The target is the branched-chain amino acid aminotransferase/4-amino-4-deoxychorismate lyase from Elizabethkingia.

Target sequence: MFRFIETIRIEDSQVFLADLHQARMDRVFSHYGKENPHLIKDYFVQQNHNEHGLYKWRIIYDLDGSISCQMVPYAVEIHNNFELVNGDHLEYSFKYENRDNINKLKASADAEAVIFYQNGMITDTSYSNLIFRKDNEWYTPETFLLNGVMRQHLLKSGKIKPLEISLKNIKEFSHFQMINAMIPFNTQEYPIALIQNLYSIRTLEI

Starting antibody Fv, with heavy (HC) and light (LC) chains each numbered sequentially: VH: EVQLVESGGGLVQPGGSLRLSCAASGFTFSTSYMHWVRQAPGKGLEWVAGIQLIYGHTYYADSVKGRFTISADTSKNTAYLQMNSLRAEDTAVYYCAREYHNFDGDEYYWGQGTLVTVSS VL: DIQMTQSPSSLSASVGDRVTITCRASQDIGFNLAWYQQKPGKAPKLLISWASSLQSGVPSRFSGSGSGTDFTLTISSLQPEDFATYYCQQQQNYPYTFGQGTKVEIK

The two are predicted to dock like this:
Amino acid sequence: MFRFIETIRIEDSQVFLADLHQARMDRVFSHYGKENPHLIKDYFVQQNHNEHGLYKWRIIYDLDGSISCQMVPYAVEIHNNFELVNGDHLEYSFKYENRDNINKLKASADAEAVIFYQNGMITDTSYSNLIFRKDNEWYTPETFLLNGVMRQHLLKSGKIKPLEISLKNIKEFSHFQMINAMIPFNTQEYPIALIQNLYSIRTLEI
Amino acid sequence: EVQLVESGGGLVQPGGSLRLSCAASGFTFSTSYMHWVRQAPGKGLEWVAGIQLIYGHTYYADSVKGRFTISADTSKNTAYLQMNSLRAEDTAVYYCAREYHNFDGDEYYWGQGTLVTVSS
Amino acid sequence: DIQMTQSPSSLSASVGDRVTITCRASQDIGFNLAWYQQKPGKAPKLLISWASSLQSGVPSRFSGSGSGTDFTLTISSLQPEDFATYYCQQQQNYPYTFGQGTKVEIK
Repeated sequence: MFRFIETIRIEDSQVFLADLHQARMDRVFSHYGKENPHLIKDYFVQQNHNEHGLYKWRIIYDLDGSISCQMVPYAVEIHNNFELVNGDHLEYSFKYENRDNINKLKASADAEAVIFYQNGMITDTSYSNLIFRKDNEWYTPETFLLNGVMRQHLLKSGKIKPLEISLKNIKEFSHFQMINAMIPFNTQEYPIALIQNLYSIRTLEI
Repeated sequence: EVQLVESGGGLVQPGGSLRLSCAASGFTFSTSYMHWVRQAPGKGLEWVAGIQLIYGHTYYADSVKGRFTISADTSKNTAYLQMNSLRAEDTAVYYCAREYHNFDGDEYYWGQGTLVTVSS
Repeated sequence: DIQMTQSPSSLSASVGDRVTITCRASQDIGFNLAWYQQKPGKAPKLLISWASSLQSGVPSRFSGSGSGTDFTLTISSLQPEDFATYYCQQQQNYPYTFGQGTKVEIK
């Protein structure tokens, strides 16, 4: 039986996107034919957190009712380069604690961060969704490994739009951002040129 | 590659002082927890002190509070343990350890240790 | 402080045996339990974090289980290189206390 994670932004003792995190946890239990016994807001009260600053709140749970929480200070990592990596066989439809297949592919790359593609379509980094800028608009790949809570939030609010983004058209974008529960919109823009193998990857075979 | 190299151990008399260093490389130092863990000869492991480098929070075992000070210099990627009022029972191998929490996972690394002997 | 009690304090076993070591916390620590292996004259090596998460490069014969207060480290088929002392450590609250250790000797 797998264990699963929710990674939740806490800033100045405020919980961000709690309803989306709750919904994702509920979907995991429902998929396995179970009722979710956990309400995330109740566990936050139990943390008794009144610190200022940015914290990462990790919840690890199983389907047998066991759950554990950890609250740690956090800083968003800034990467100097990226690499496109074939992830055709990756499966990550839930936010599993076990990340061995993702970590194995990441370890094979030379760049600090990886961008996966599946069947020629851009998906996610190893720990975030992506958005790409063209003509002063921000677009997120229609294809993803995990439909992250920040991605959902930004789509609902109209800040980003879905688009087919592939090895063939990624060169048309000027910049990109990583987004996840800890990385809101406009935290860090990266020029597309930081993708080291952007022009050398073979697209005709897709 | 991640490396943690402790230094500054040696022989010191009771009541003396010693400063241990832990030089770090191969990772982002400024966002880590750094810890000191000691092991007296023939004994088990004892956590001694920790520092969280984002906000500078420090933590100490009761056995060392008021005598030991953990610190760091992020410009040098180095953690320190200032040990004052040393006692014979502080004799141990002192390990530094790194605890790091990325978005979805945790990383833990240990140095090889440095011996501190407190003896007259 | 959270007290960690390991059992047994030592054991002897043959190559190929299944070995279990238990660790009990004095209060609920959820999954915040690590297992370490230490060989004589060497630094501790992390085997398992979060009660059951196997570290990269650690052989699959090692496994961890439990939550709350009761935890188990299992070696499914003991190998000669598994001769060592094993420690649990709770990581719920400072101070991050260790168990007293379990020495595993090969017959």

Every structure and binding outcome described here is a computational prediction, not a measurement.

Round 1. With the starting design as the reference, is HC D104N predicted to favour binding or disfavour it?

Result: It strongly disfavours it. In CDR-H3, the aspartate forms salt bridges with target K95 and R99 and a hydrogen bond to target T7. Asparagine still hydrogen-bonds to K95 and gains a backbone bond to target R58, but loses both salt bridges and the T7 bond. The negative charge probably matters in this basic patch.

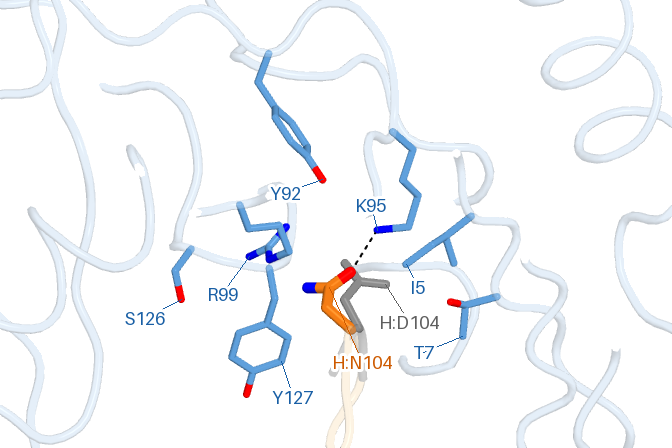
HC D104N near target T7, K95 and R99, with the old side chain gray, the new one orange and target residues blue. In every panel, a dashed line is a polar contact in that particular model; a bond that most other predictions lack is treated as absent in the text.

Round 2. Does LC S53T make the modelled binding better?

Result: No, it stays about the same. Serine and threonine both hydrogen-bond from CDR-L2 to target R3 and E97, so the extra methyl group seems to make little difference. The reference keeps serine.

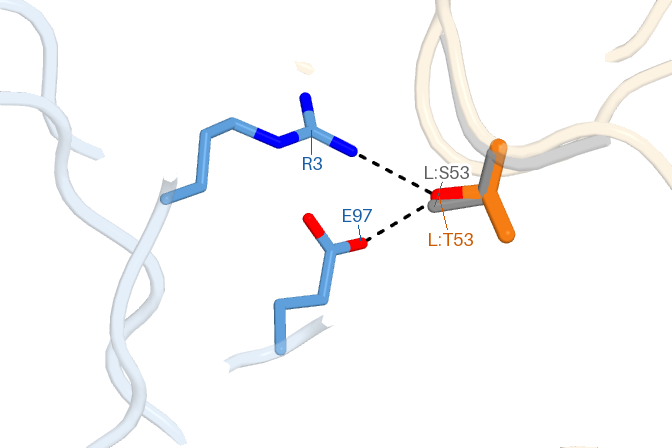
LC S53T beside target R3 and E97.

Round 3. Suppose HC D106S is introduced. What happens to predicted binding?

Result: It weakens. This CDR-H3 aspartate forms a salt bridge with target R58, which the short, neutral serine only grazes. Charge pairing appears useful here too.

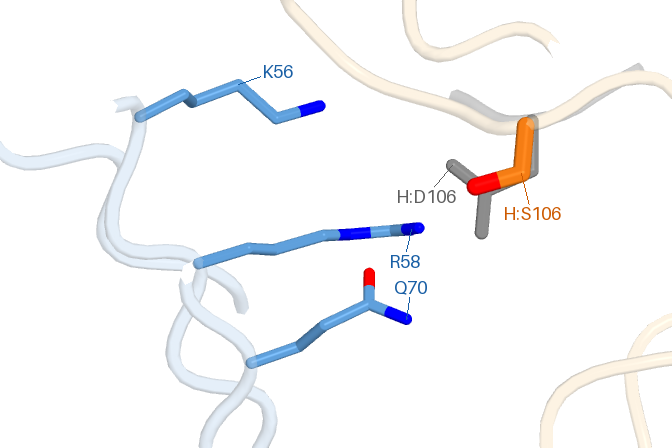
HC D106S with target K56, R58 and Q70.

Round 4. Is predicted binding worse than the reference's after LC F31L and LC W50Y?

Result: Yes, far worse. In the reference, LC F31 of CDR-L1 rests against target R3, I60 and S66 to S68, while LC W50 of CDR-L2 covers target I60 and Q70. The variant cannot be placed reliably on the target, so its contacts are unknown. Shrinking both side chains may remove too much packing, but their effects cannot be separated.

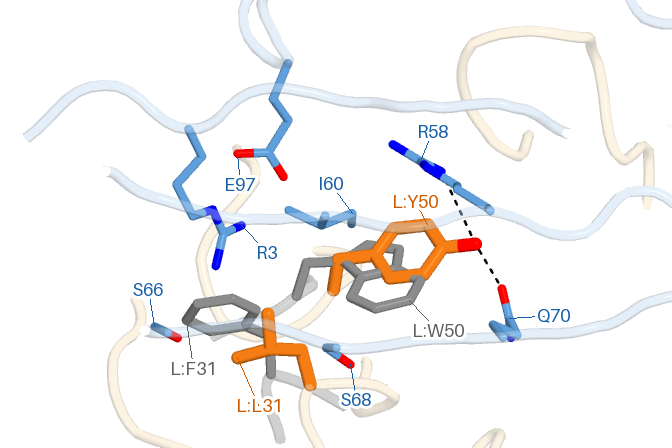
LC F31L and LC W50Y with target R3, I60, S68 and Q70.

Round 5. Up, down or flat: predicted binding after HC Y55R, HC D104S and HC D106Y?

Result: Down. In CDR-H2, HC Y55 lies against target G53, Y55 and P73 and bonds to the backbone of target L54; arginine reaches target H52 instead. HC S104 hydrogen-bonds to target R58 and R99 but cannot form salt bridges, and HC Y106 finds no stable partner. Losing both acids plausibly contributes, given rounds 1 and 3.

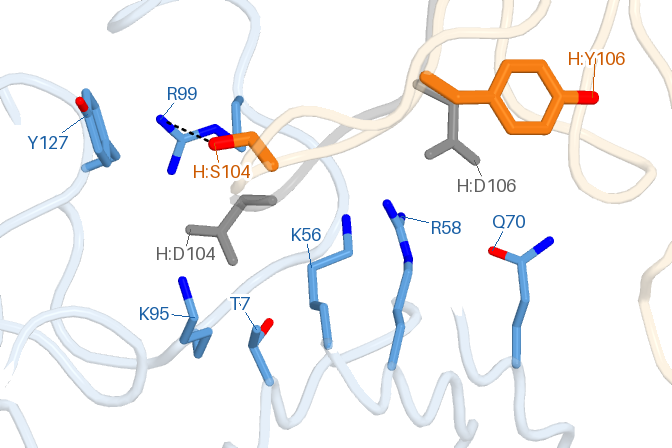
HC D104S and HC D106Y with target R58, K95 and R99.

Round 6. Does LC F31W favour or disfavour binding in the prediction?

Result: It favours it, and this variant becomes the reference. Tryptophan keeps the phenylalanine's packing and its backbone bond to target S68, and extends to target Y61 and D62. Elsewhere, HC Y100 and HC F103 gain hydrogen bonds while LC N32 and LC S67 lose theirs. The larger ring probably helps by covering more of the target's strands.

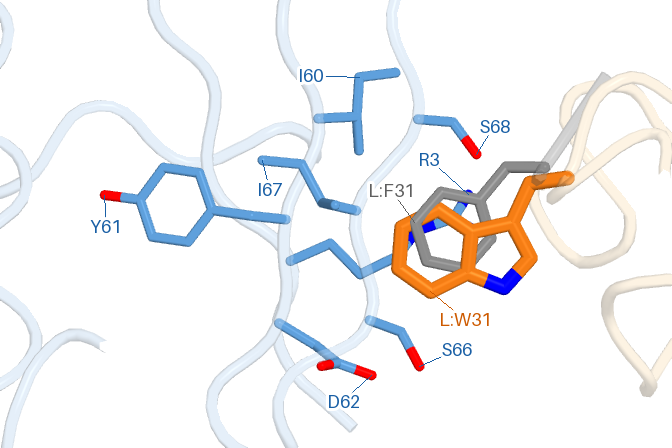
LC F31W with target R3, I60 to D62 and S66 to S68.

Round 7. Is HC F103I expected to improve binding?

Result: No, it binds far worse in the model. The CDR-H3 phenylalanine nestles among target T7, Y127, N180, A181 and M182, with backbone bonds to target K56 and R58. Of these, isoleucine keeps only the Y127 contact. Hydrophobicity alone seems insufficient, and the pocket likely needs a ring's reach and flat shape.

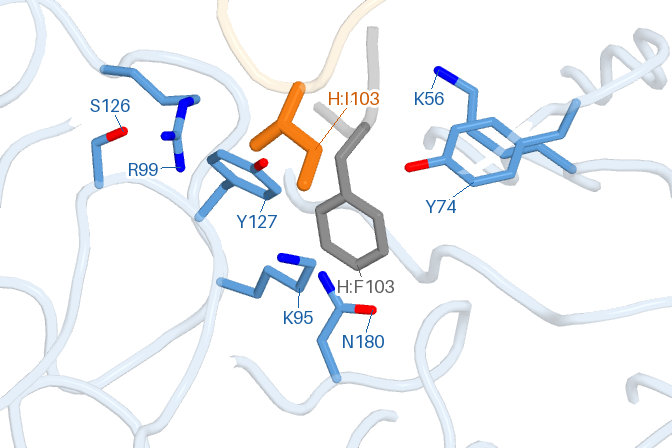
HC F103I with target K56, Y127 and N180.

Round 8. Suppose the binder takes LC N32F and LC S53R. How does modelled binding respond?

Result: It weakens. In CDR-L1, phenylalanine fits against target I60 and S68 to Q70, where asparagine made only slight contact. However, LC R53 gives up the hydrogen bonds to target R3 and E97, and LC W50 shifts off target Q70 towards I5 and R58. These losses may outweigh the new packing, though neither substitution is tested alone.

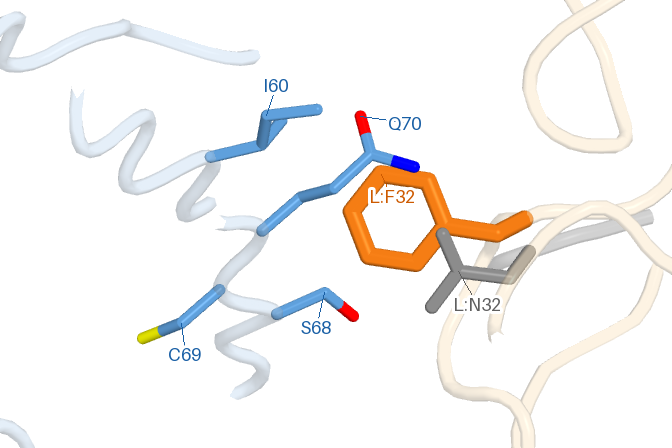
LC N32F with target I60, S68, C69 and Q70.

Round 9. Do HC Y100H and LC Q91F leave a worse predicted binder than the reference?

Result: No, a better one, and both are carried forward. In CDR-H3, histidine drops the tyrosine's hydrogen bond to target E77, and HC F103 loses its backbone bond to target R58. In CDR-L3, phenylalanine just brushes target Q70, where glutamine had no lasting contact. These contacts do not explain the gain.

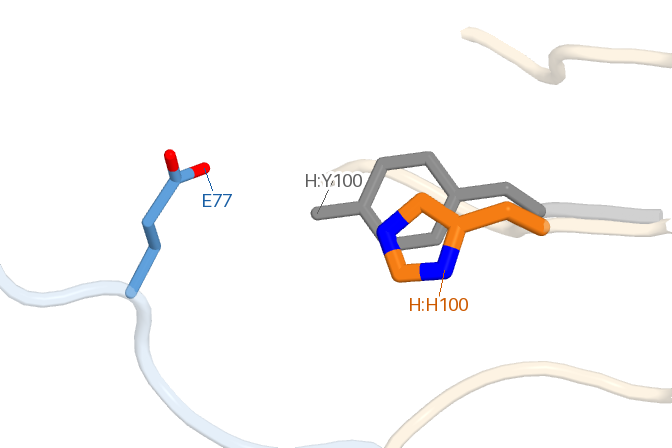
HC Y100H near target E77.

Round 10. After HC I54V and HC F103S, is computed binding up, down or flat?

Result: Far down. The CDR-H2 isoleucine sits on target P73, Y74 and A75, and the shorter valine loses that hold. HC S103 bonds to target Y74 but keeps only Y127 of its pocket partners, while HC D104 trades target T7 and K95 for K106 and S126. Losing the ring may unsettle the neighbouring loop residues.

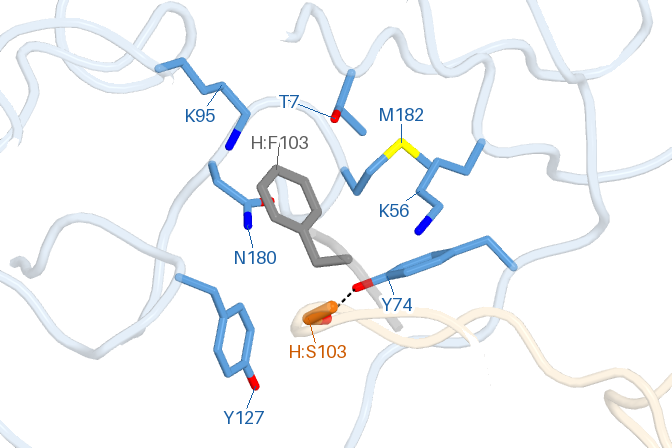
HC F103S with target T7, Y74, Y127, N180 and M182.

Round 11. Are HC Y55V, LC G30S and LC F91S together predicted to favour or disfavour binding?

Result: They strongly disfavour it, and the model gives no dependable binding arrangement. In the reference, LC G30 and LC F91 only skim target S68 and Q70, respectively, whereas HC Y55 both packs and hydrogen-bonds. Its loss is a plausible cause, but the other two could affect loop shape.

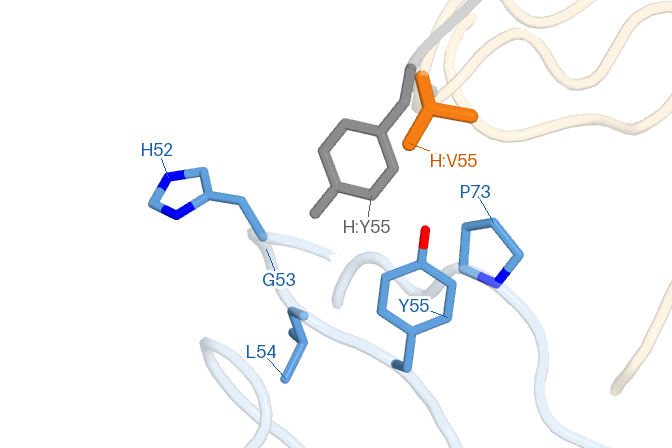
HC Y55V with target H52 to Y55 and P73.

Round 12. Does HC F103Y improve predicted binding?

Result: No, it stays about the same, and the reference is unchanged. Tyrosine keeps all the ring's contacts and adds a hydrogen bond to the backbone of target A181. That bond may merely repay the cost of taking a hydroxyl out of water.

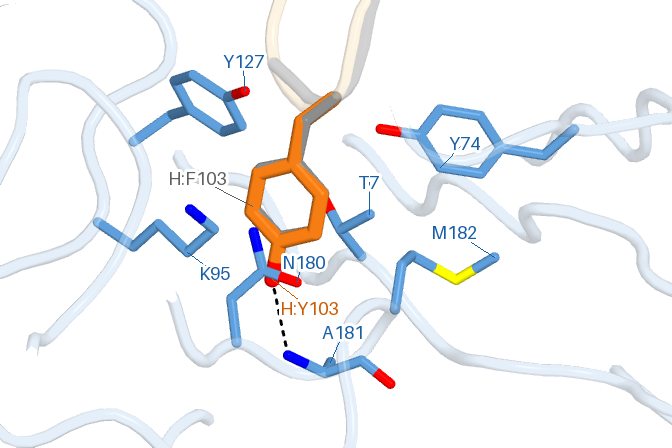
HC F103Y with target T7, Y127 and N180 to M182.

Round 13. Suppose HC Q52E, HC I54Y and LC S52K are introduced. What is expected of binding?

Result: It weakens greatly. HC E52 rests on target P73 as glutamine did, but HC Y54 loses the P73 to A75 patch. LC K52 replaces a hydrogen bond to target R3 with packing, bringing positive charges together, and HC D104 loses its bond to target T7. Several of these changes could contribute.

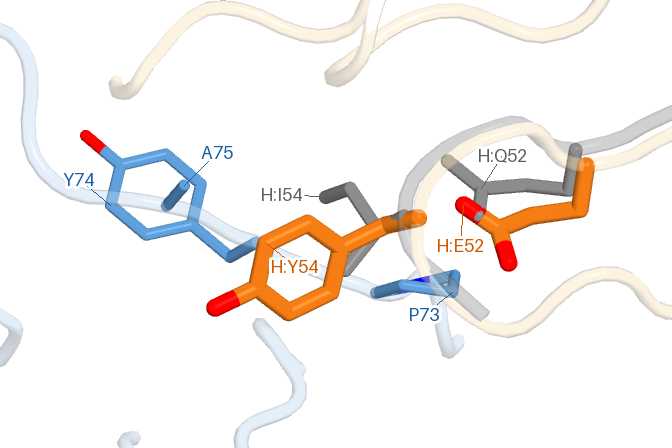
HC Q52E and HC I54Y with target P73, Y74 and A75.

Round 14. Is modelled binding worse than the reference's with HC F103V, HC D106E and LC G30N?

Result: Yes, it is worse. HC V103 touches target T7, Y74 and Y127 but no longer reaches N180 to M182. HC E106 preserves the salt bridge to target R58. LC N30 gains a bond to the backbone of target I67, while LC W31 loses its bond to target S68. The missing ring is a likely factor, as in round 7.

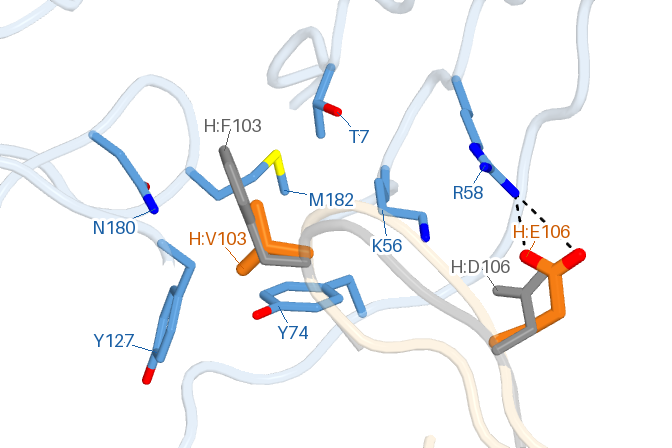
HC F103V and HC D106E with target T7, R58, Y74 and Y127.

Round 15. Up, down or flat: expected binding after HC I54L and LC F91L?

Result: Down. HC L54 keeps target P73 and Y74 but misses A75, and LC L91 loses the light touch on target Q70. Isoleucine's branching may fit this patch better, although either substitution could be responsible.

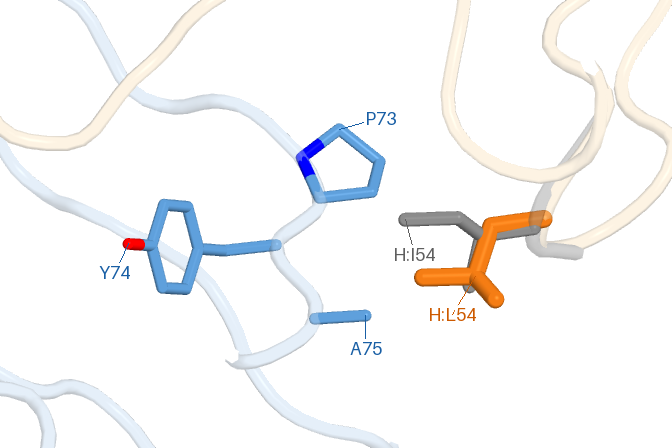
HC I54L with target P73, Y74 and A75.

Round 16. Do HC I54Y and LC S53D favour or disfavour computed binding?

Result: They strongly disfavour it. As in round 13, HC Y54 loses its patch and HC D104 loses target T7, suggesting that the bulky ring disturbs the fit. LC D53 forms a salt bridge with target R3 but lies near the likewise negative E97. A neutral hydroxyl probably suits this oppositely charged pair better.

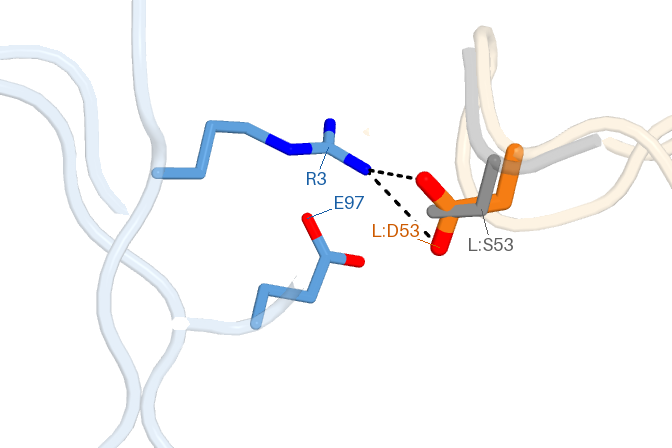
LC S53D beside target R3 and E97.

Round 17. Do HC F103Y, HC G105D and LC N32L improve predicted binding?

Result: Yes, it goes up, and all three are kept. HC Y103 again bonds to target A181, and its backbone regains target R58. HC D105 lightly touches target R58, R99 and N103, where glycine grazed K56, and LC L32 brushes target C69 and Q70. Packing also grows between HC T31 and target A75, and between LC W50 and target S68 and C69. Since tyrosine alone changed little, the gain probably involves the other substitutions, perhaps through added negative charge near the arginines.

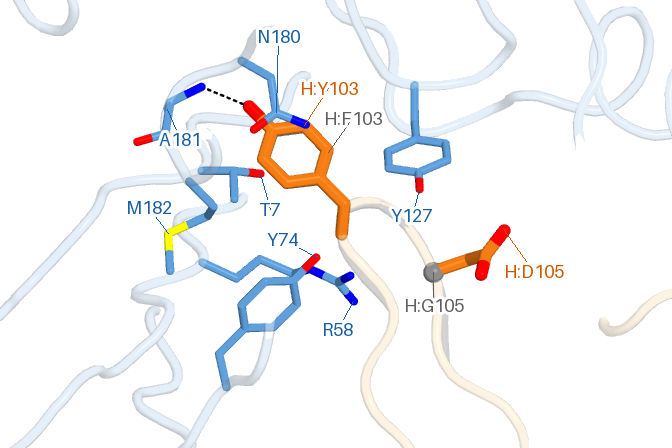
HC F103Y and HC G105D with target T7, R58, Y127 and A181.

This is the best design overall, predicted with a confident interface and far better binding than the start. It carries HC Y100H, F103Y and G105D with LC F31W, N32L and Q91F.

Final sequence: VH: EVQLVESGGGLVQPGGSLRLSCAASGFTFSTSYMHWVRQAPGKGLEWVAGIQLIYGHTYYADSVKGRFTISADTSKNTAYLQMNSLRAEDTAVYYCAREHHNYDDDEYYWGQGTLVTVSS VL: DIQMTQSPSSLSASVGDRVTITCRASQDIGWLLAWYQQKPGKAPKLLISWASSLQSGVPSRFSGSGSGTDFTLTISSLQPEDFATYYCQQFQNYPYTFGQGTKVEIK

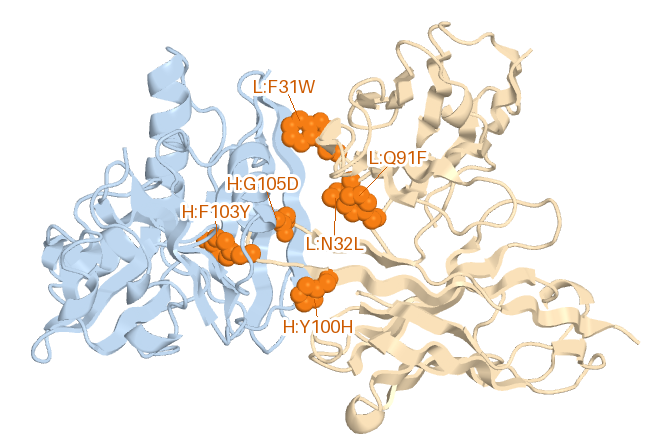
The final complex, with the target pale blue, the binder pale orange and side chains that differ from the start as orange spheres.

The predictions favour aromatic anchors supported by acidic side chains. HC 103 wants phenylalanine or tyrosine in the pocket of target T7, Y127 and N180 to M182. HC 104 wants aspartate facing target K95 and R99, and HC 106 an acid facing target R58. LC 31 does best with tryptophan spread across target I60 to D62 and S66 to S68.

On evidence from combined substitutions, the predictions also favour keeping LC W50 over target I60 and Q70, and HC I54 and HC Y55 around target P73. Serine or threonine suits LC 53, between target R3 and E97. The changes to avoid are neutralising HC D104 or D106, shrinking the aromatic anchors and, less certainly, reshaping HC I54 or placing a charge at LC 53.